# An antibody meets a DUF2716 domain-containing protein

Our surface is one face of a bacterial DUF2716 domain-containing protein, where a helix lies beside several strands and their connecting loops. An antibody Fv covers it, and we follow a ranked series of its variants. Every structure and every change in binding here is a computed prediction, and none is a measurement.

The target: MEIYNINLNIHYSAPQEIWDKLERLYREMPNWNHFVNGCPQWYGSDGKLIEVSIESSGLQFYAELPSEEWNEWITLFKKSATKLLGYEVGEPEDGFEFHYYN

The starting antibody: VH: EVQLVQSGAEVKKPGASVKVSCKASGYTFRSYLIHWVRQAPGQGLEWIGGIQPRNGKTKYRQKFQGRVTMTADTSTSTVYMELSSLRSEDTAVYYCARLDFYSDSSYGREPEVVWGQGTLVTVSS VL: DVQVTQSPSSLSASVGDRVTITCRSSQSFRYGSSKDILSWYLHKPGKAPQLLIYEASKRFSGVPDRFSGSGSGTDFTLTISSLQPEDFATYYCMQTFQYIITFGQGTKVEIK

Modelled complex:
């Protein structure tokens, strides 16, 4: 069981239509739970959790999962989000640029 | 029974700090966010901030940024709120609260709302 | 950043009156949820706030039928269909976004 905290290049300025698309993705991802205080969560039992918040540094994921399980989950999310949003989704620290909508 | 029990009333001078405790019982402490809300005399309810006990992550209302610190001690199931550089306008009743709202399609899933009894902090100028 | 403005700041009414309180948020983010995270509270001096309405329109258990909520997006309304003597209190709307809580400034309901 490990702790993960990463940001993805999804900027808070994105319009509501982007957030509507992401809601559908959140619900389709494995181990969907529900929104708690407006934040999506996955798992929520057996010490396992993934939760998301919108931060100025990007869409921030906090997770408590075994490393293999986390790597599979976040890889699927990045791939699915890339397809859904039409640009490469990844960590800004690895050179992935934000898409700004104005 | 879910309960939040706060420390007793405080009297402080301007420029001092105050640290209010909030001890939780009746639920898995690390799993739920704790908020702090205050009400000054003749004023409305004002959110100060919140803390996630599992990871210590905090969010503060901007006007308190730099003056407030929230911490959680999972071994004692206790949250602390420290407010520094006190002024007379910080005189208020301070509440800790567990305010959990769920949004899913489940029937009858009401929010879980628990308030502490309040702690009066008086800053005399 | 979210600001929530209530109207009116205070009102006077008689027992039996219909009372309407409005709440306007500066942002309408629903944050991937199809439900509004807007609540209404009743607050009396010396007591903890009491939840009346959650998710804009759902009545909390034990809350009388005369309380109702409506609205979505940025505009929300609390209605008391027939004001009772025990309804003399201050009412707050509360919006949750990303674990951030924003209260309206409150509406004091006074009985004539």
């Amino acid at each position: 069981m490990e702790i993960y905290n990463i940001n993805l290049n999804i900027h808070y300025s994105a319009p509501q239509e982007i957030w509507d698309k992401l809601e559908r993705l959140y619900r389709e991802m494995p181990n969907w739970n529900h929104f708690v205080n407006g934040c999506p969560q996955w798992y929520g039992s057996d010490g396992k959790l993934i939760e998301v918040s919108i931060e100025s540094s990007g869409l921030q994921f906090y997770a408590e999962l075994p490393s293999e399980e986390w790597n599979e989950w976040i890889t699927l999310f990045k791939k699915s989000a890339t397809k859904l949003l039409g640009y490469e989704v990844g960590e800004p620290e690895d050179g992935f640029e934000f898409h700004y909508y104005n | 029974e879910v309960q939040l029990v706060q420390s007793g009333a405080e009297v402080k001078k301007p420029g001092a700090s105050v640290k209010v405790s909030c001890k939780a019982s009746g639920y898995t402490f690390r799993s739920y966010l704790i908020h702090w809300v205050r009400q000054a005399p003749g004023q409305g309810l004002e959110w100060i901030g919140g803390i996630q006990p599992r990871n210590g992550k905090t969010k503060y209302r901007q006007k308190f940024q730099g003056r407030v610190t929230m911490t959680a001690d999972t071994s004692t199931s206790t949250v602390y709120m420290e407010l520094s550089s006190l002024r007379s306008e910080d005189t208020a009743v301070y509440y800790c609260a567990r305010l959990d709202f769920y949004s899913d399609s489940s029937y009858g899933r009401e929010p879980e709302v628990v308030w502490g009894q309040g702690t009066l902090v008086t800053v005399s100028s | 950043d979210v600001q929530v403005t209530q109207s009116p700041s205070s009102l006077s009414a008689s027992v039996g009156d219909r009372v309407t309180i409005t709440c306007r948020s500066s942002q309408s983010f629903r944050y991937g949820s199809s439900k509004d995270i807007l609540s209404w509270y009743l607050h009396k001096p010396g007591k903890a706030p009491q939840l009346l309405i959650y998710e804009a329109s759902k009545r909390f258990s034990g809350v009388p039928d005369r309380f109702s909520g409506s609205g979505s997006g940025t505009d929300f309304t609390l209605t008391i269909s027939s004001l009772q003597p025990e309804d003399f209190a201050t009412y707050y709307c509360m919006q949750t976004f990303q674990y951030i809580i924003t209260f309206g400034q409150g509406t004091k309901v006074e009985i004539k």

Numbering is sequential along each chain. H: and L: mark the antibody's heavy and light chains, and numbered residues without a prefix belong to the target.

At the outset, CDR-H3 runs along the stretch from His34 to Asn37, and CDR-L3 also reaches Asn37. CDR-L1 rests against the helix, while CDR-H2 covers the region around Glu55 and Tyr62. Each candidate is built on the best design so far and compared with it, and its mutations carry forward only if it ranks higher.

## The His34 strand and its surroundings

We begin in CDR-H3 with H:D104T, which ranks far lower. The aspartate only grazes His34, yet with threonine the calculation cannot place the antibody reliably. Losing a negative charge may disturb the loop, but so faint a contact does not explain so large a drop.

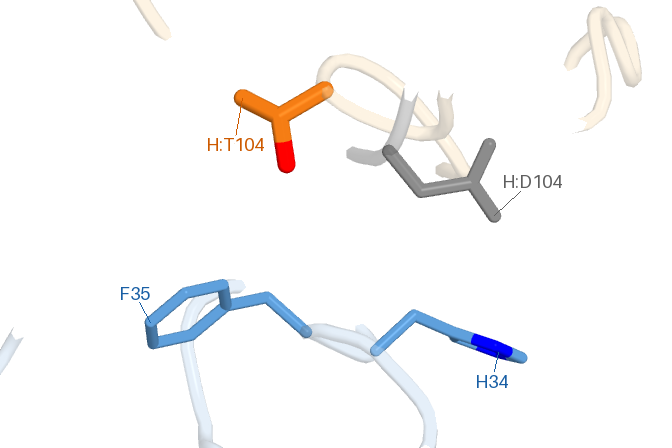
H:D104T is laid onto the earlier design's pose, with the old side chain gray, the new one orange, and the target's His34 and Phe35 blue. In every panel, a dashed line is a polar contact in that particular model; the text goes by what most predictions agree on, which may be fewer bonds.

Now take L:G32S in CDR-L1 together with L:F97T in CDR-L3. This candidate ranks higher and becomes the best design so far. The glycine brushes Trp19, Glu23 and Phe35, whereas the serine brushes Glu23 and Gly38. The phenylalanine has no lasting partner, and the threonine just reaches Asn37. Serine might steady the loop, but these light contacts single out neither mutation.

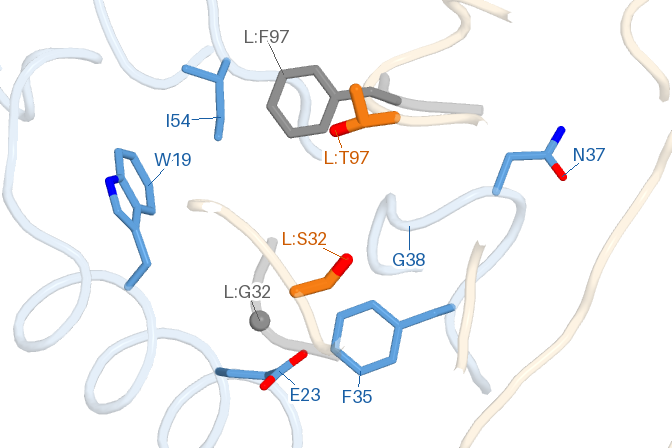
L:G32S and L:F97T appear with the target's Trp19, Glu23, Phe35, Asn37 and Gly38.

H:K57R in CDR-H2 and H:D100E in CDR-H3 both preserve charge, and together they are strongly disfavored by the calculation. The lysine forms a salt bridge with Glu55 and hydrogen bonds with Ser53 and Gln60, while the aspartate lightly touches Val36 and Asn37. With the larger side chains no dependable pose emerges, so we have no new contacts to read.

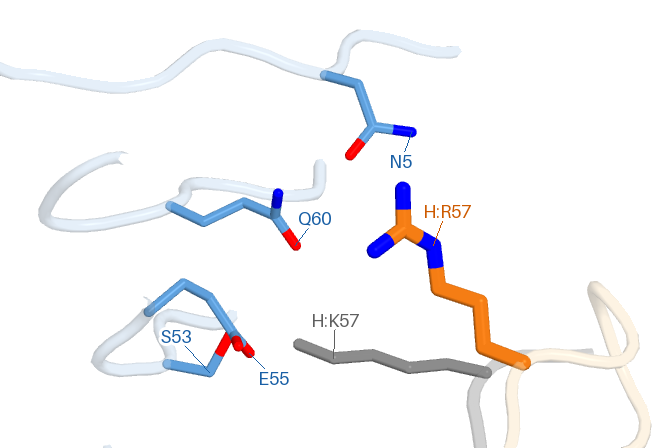
H:K57R is overlaid on the earlier pose, near Ser53, Glu55 and Gln60.

Pairing H:F101Y in CDR-H3 with L:F29L in CDR-L1 leaves the rank about the same. Both rings at H:101 allow the same hydrogen bonding to Asn37, since it comes from the backbone. The leucine loses the backbone hydrogen bond that L:Phe29 makes to Gln16, while L:Tyr99 gains one to the backbone of Asn37. Neither mutation is kept.

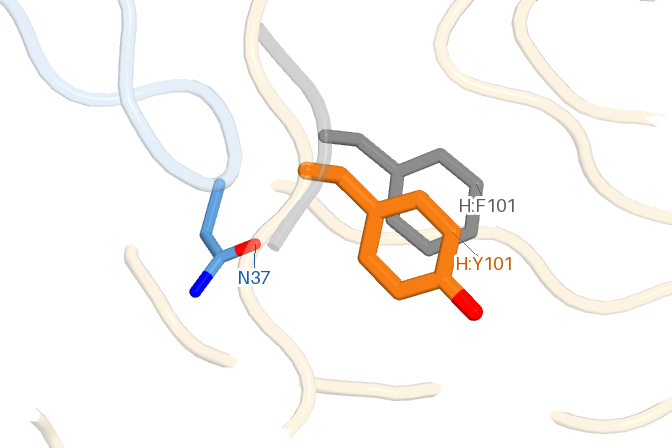
H:F101Y is shown beside Asn37.

One step along CDR-H3, H:Y102M ranks far lower. The tyrosine lies against His34 and Val36, and with methionine the antibody's placement becomes uncertain. A flexible chain is probably a poor substitute for a broad, rigid ring on this strand.

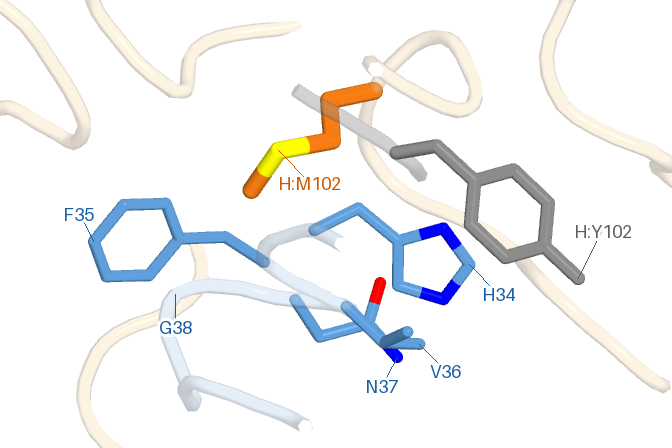
H:Y102M is superimposed on the earlier pose, along His34 through Gly38.

## Between the helix and Ile54

Our next candidate combines H:F101Y, L:R30Y, L:T96I and L:T97F. The calculation favors it, and all four mutations enter the best design so far. In CDR-L1, where arginine merely skims Tyr12, Gln16 and Trp19, L:Tyr30 settles against Trp19 and Ile54 and bonds to Gln16 through its backbone. L:Ile96 keeps the packing at Asn37, the restored L:Phe97 rests on Gly38, and H:Tyr101 retains the backbone bonds. Added nonpolar contact plausibly outweighs the loss of CDR-H2 contacts with Leu49 and Ser53, though the credit belongs to the group.

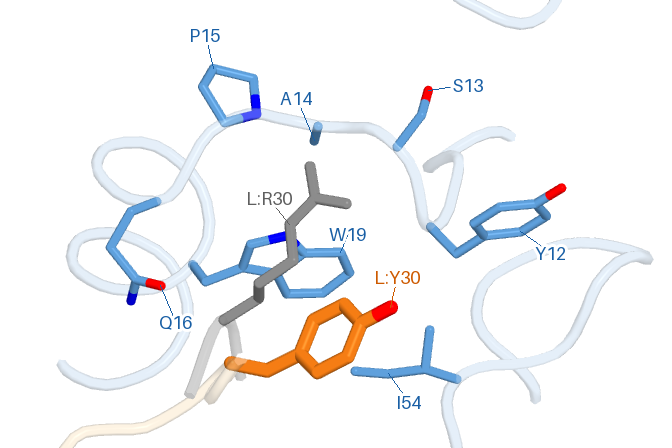
L:R30Y is drawn with Tyr12, Gln16, Trp19 and Ile54.

With L:S33W in CDR-L1 and L:Q98L in CDR-L3, the rank falls a long way. The serine hydrogen-bonds to Glu23 and Arg27, and tryptophan trades those bonds for broad packing and a bond to the backbone of Gly38. Leucine still touches Ile54, but the glutamine's bonds to the backbones of Asn37 and Ile54 disappear. L:Tyr30 also loses its packing on Trp19 and Ile54. The indole may crowd it out, and the lost polar contacts may add to the cost.

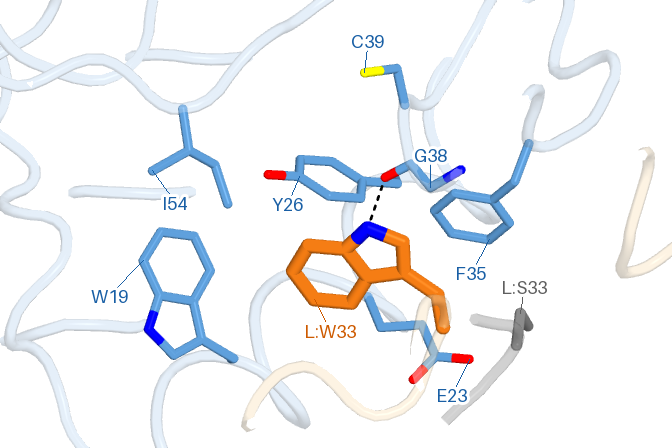
L:S33W sits among Trp19, Glu23, Phe35, Gly38 and Ile54.

What about H:Y101F on its own? It ranks essentially level. The backbone bonds to Asn37 persist without the hydroxyl, which suggests that the earlier gain comes mainly from the three light-chain mutations. The tyrosine stays.

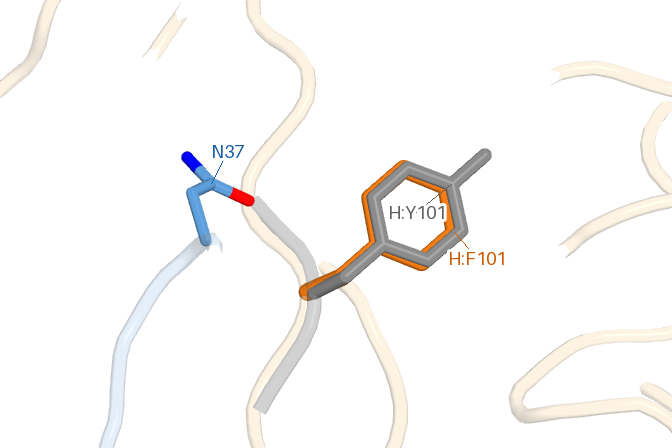
H:Y101F appears next to Asn37.

## The Glu23 helix and the strands around Glu55

H:K57R, now alone, makes little difference to the rank. The lysine's salt bridge to Glu55 gives way to a hydrogen bond from arginine to Gln60. Either long, positive side chain seems acceptable. That casts suspicion on H:D100E in the earlier pair, although the surrounding design differs.

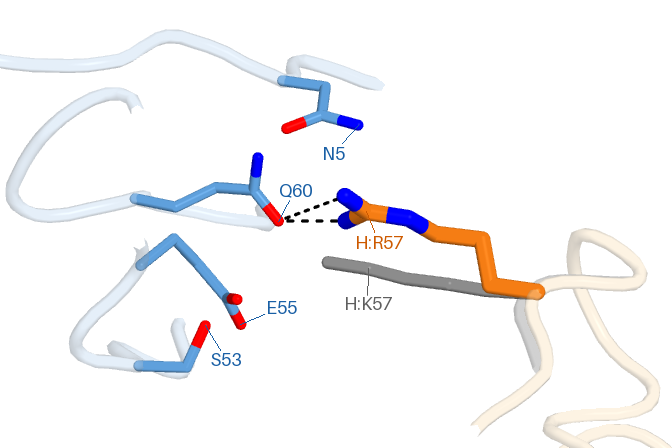
H:K57R is shown with Asn5, Ser53, Glu55 and Gln60.

Next come H:R54G, H:Y101W, H:S103T and L:Y30F, a combination the calculation heavily disfavors. In CDR-H2, H:Arg54 forms a salt bridge with Glu51 and leans on Tyr62, whereas glycine hardly reaches Tyr62. The other three positions keep their contacts. Removing the arginine side chain is the most visible suspect, but we cannot exclude strain from the bulkier CDR-H3 residues.

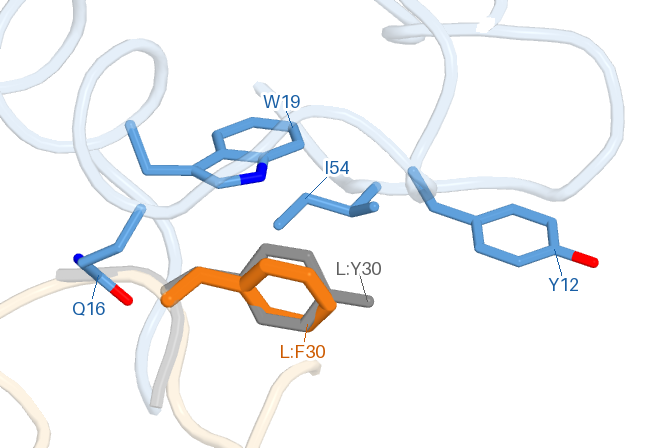
L:Y30F lies near Tyr12, Gln16, Trp19 and Ile54.

Back at the helix, L:S33T is neither favored nor disfavored. Threonine still packs against Phe35 but gives up the serine's hydrogen bonds to Glu23 and Arg27. Those bonds therefore look dispensable, perhaps because water can satisfy the same groups.

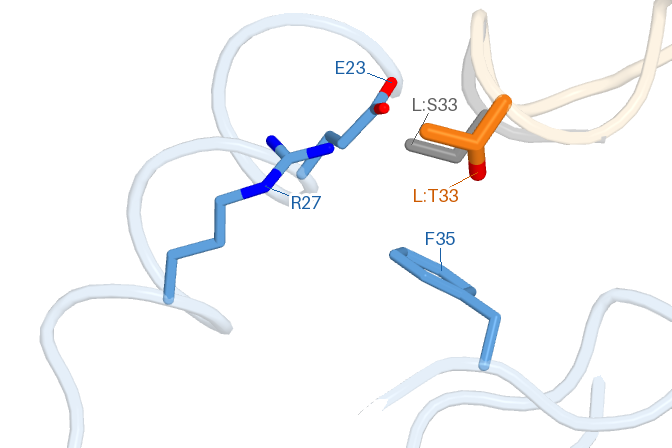
L:S33T is pictured with Glu23, Arg27 and Phe35.

Combine H:Q52Y in CDR-H2 with L:I96Q in CDR-L3, and the rank holds steady. H:Gln52 scarcely meets Glu51, while tyrosine both packs against it and hydrogen-bonds to it. At L:96, a hydrogen bond to Asn37 replaces packing. Meanwhile H:Arg54 moves its salt bridge from Glu51 to Glu64, and CDR-H3 loses contacts with His34 and Asn37, so gains and losses may cancel.

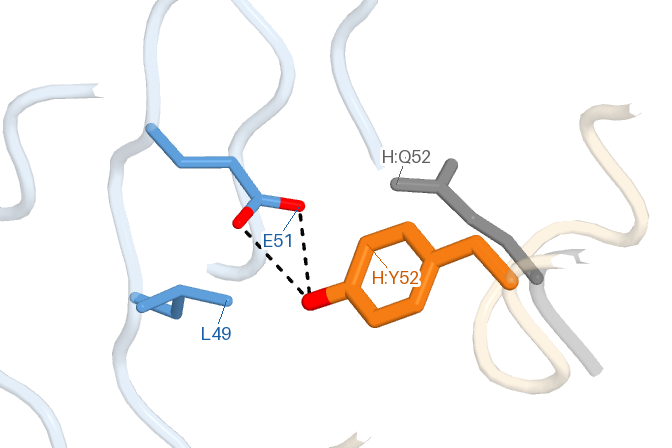
H:Q52Y is drawn beside Leu49 and Glu51.

## Around Asn37 and Cys39

In CDR-L3, L:Y99M ranks on a par with the best design so far. The tyrosine covers Asn37 and Cys39 and hydrogen-bonds to Glu51, while methionine finds no consistent partner. Apparently the ring's contacts bring little net benefit.

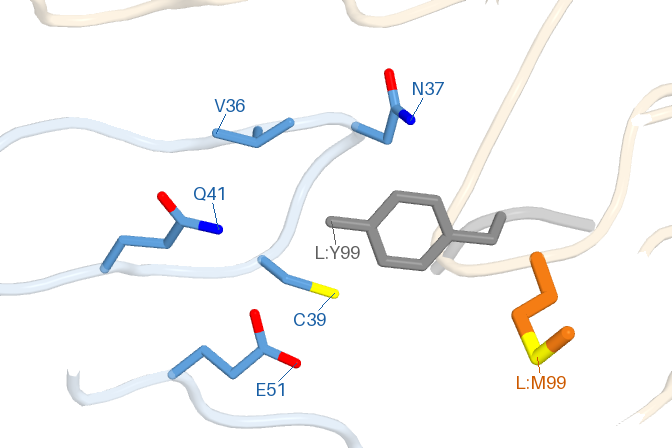
L:Y99M appears with Asn37, Cys39 and Glu51.

At the same position, L:Y99N ranks higher, and we carry it forward. Asparagine lets go of Cys39 and Glu51 but keeps the packing at Asn37 and adds a hydrogen bond there. Elsewhere the heavy chain gains contacts with Val36, Ser53 and Tyr62, as L:Ser33 and L:Gln98 lose some of theirs. Since methionine also removes the ring and brings no gain, the short, polar amide is the likely advantage.

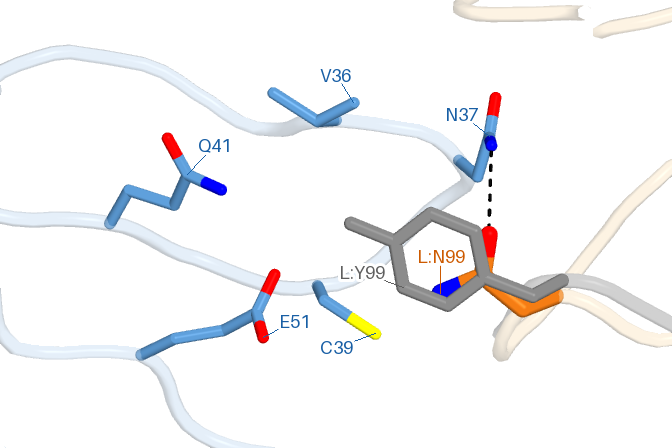
L:Y99N is shown near Val36, Asn37, Cys39 and Glu51.

The candidate carrying H:L99N in CDR-H3 and L:F29W in CDR-L1 comes out about even. H:99 bonds to Asn37 through its backbone with either side chain, and either ring at L:29 only brushes Gln16. With so little changing at those sites, a flat outcome makes sense.

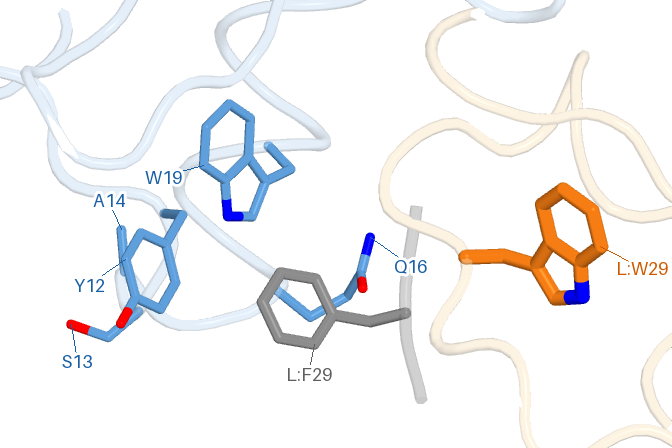
L:F29W is drawn with Tyr12, Gln16 and Trp19.

## Across the face, from Glu23 to Tyr62

Now consider H:K57E, H:Y101W, H:Y102D and L:F97L, which together rank far lower. Glutamate reverses the charge beside Glu55, losing the salt bridge and the bonds to Ser53 and Gln60, and reaches Asn5 instead. Aspartate gives up the tyrosine's packing on His34 and Val36, and leucine loses the phenylalanine's contacts with Gly38 and Ile54. Tryptophan keeps the backbone bonds to Asn37. Several losses could contribute, and the one at H:102 echoes the methionine result.

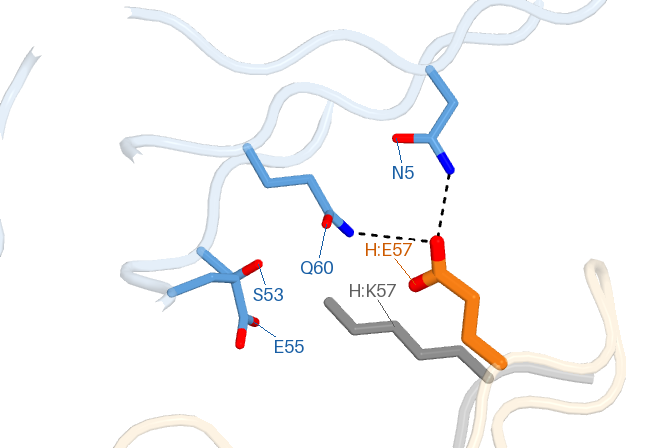
H:K57E appears with Asn5, Ser53, Glu55 and Gln60.

L:S33K leaves the ranking much as it is. The serine bonds to Glu23 and rests on Phe35, whereas lysine only grazes Asp20. Next door, L:Tyr31 loses contact with Trp19 and Tyr26. The contacts do not explain why this costs so little.

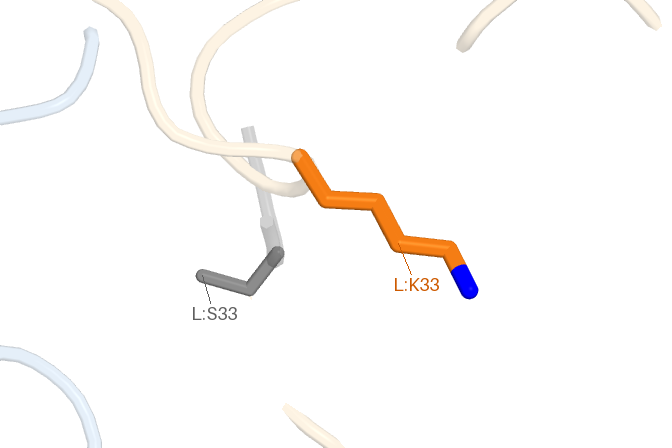
L:S33K is shown with the old antibody laid onto the new pose and no target residue near enough to draw.

Taken together, H:H35L, H:R54F, L:F29W and L:S33N are disfavored by the calculation. In CDR-H1, leucine loses the histidine's faint touch on Asn37. Phenylalanine packs against Leu49 and Tyr62 as arginine does, but without the charge, and L:29 still just skims Gln16. L:Asn33 keeps only the backbone bond to Glu23. Packing by H:Asp100 and L:Asn99 also slips. Since L:29 and L:33 tolerate changes in other candidates, the heavy-chain mutations are plausible causes, though neither is isolated.

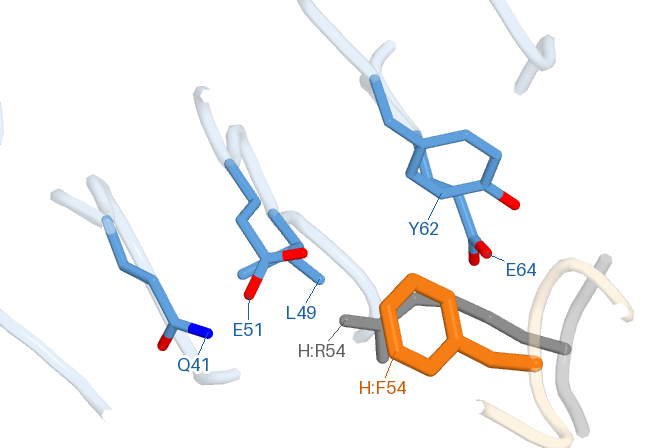
H:R54F is pictured with Leu49, Glu51, Tyr62 and Glu64.

## The whole interface

The best design overall is the L:Y99N candidate, which ranks far higher than the start. It carries H:F101Y, L:R30Y, L:G32S, L:T96I and L:Y99N, with L:97 back at its original phenylalanine.

Its sequence: VH: EVQLVQSGAEVKKPGASVKVSCKASGYTFRSYLIHWVRQAPGQGLEWIGGIQPRNGKTKYRQKFQGRVTMTADTSTSTVYMELSSLRSEDTAVYYCARLDYYSDSSYGREPEVVWGQGTLVTVSS VL: DVQVTQSPSSLSASVGDRVTITCRSSQSFYYSSSKDILSWYLHKPGKAPQLLIYEASKRFSGVPDRFSGSGSGTDFTLTISSLQPEDFATYYCMQIFQNIITFGQGTKVEIK

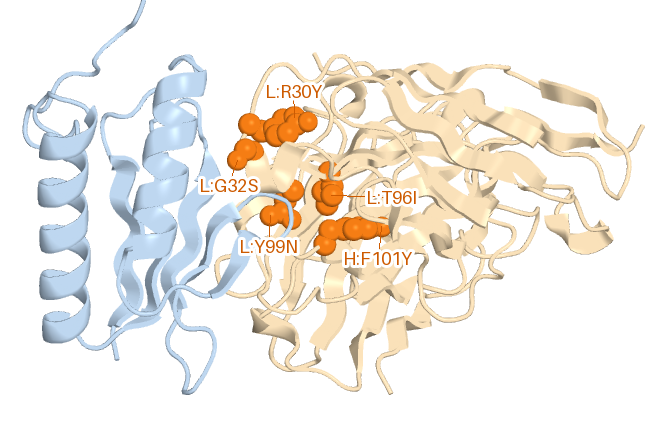
The final complex shows the target in pale blue and the antibody in pale orange, with side chains that differ from the start as orange spheres.

So what does this target want from a binder? The predictions favor a CDR-H3 that pairs its backbone with Phe35 and Asn37, through H:103 and H:101, and lays the ring of H:Tyr102 over His34 and Val36. Phenylalanine and tyrosine serve equally at H:101. At H:104 they favor keeping aspartate, which forms a salt bridge with Arg27 in the final model.

From the light chain, they favor a short amide at L:99 that hydrogen-bonds to Asn37. Tyrosine at L:30, isoleucine at L:96 and phenylalanine at L:97 are favored as a group, in a design where L:Ser32 bonds to Glu23 and L:Gln98 to the target's backbone. In CDR-H2, the preferred designs keep a positive side chain at H:57, near Glu55, and arginine at H:54, against Tyr62.

The clearest things to avoid, by these predictions, are removing the ring at H:102 and putting threonine at H:104. Combined mutations also argue for caution with a negative charge at H:57, glycine at H:54, glutamate at H:100, and tryptophan at L:33 alongside leucine at L:98. There is more freedom at L:29, and L:33 accepts threonine or lysine, so a contact visible in a model does not always matter to predicted binding.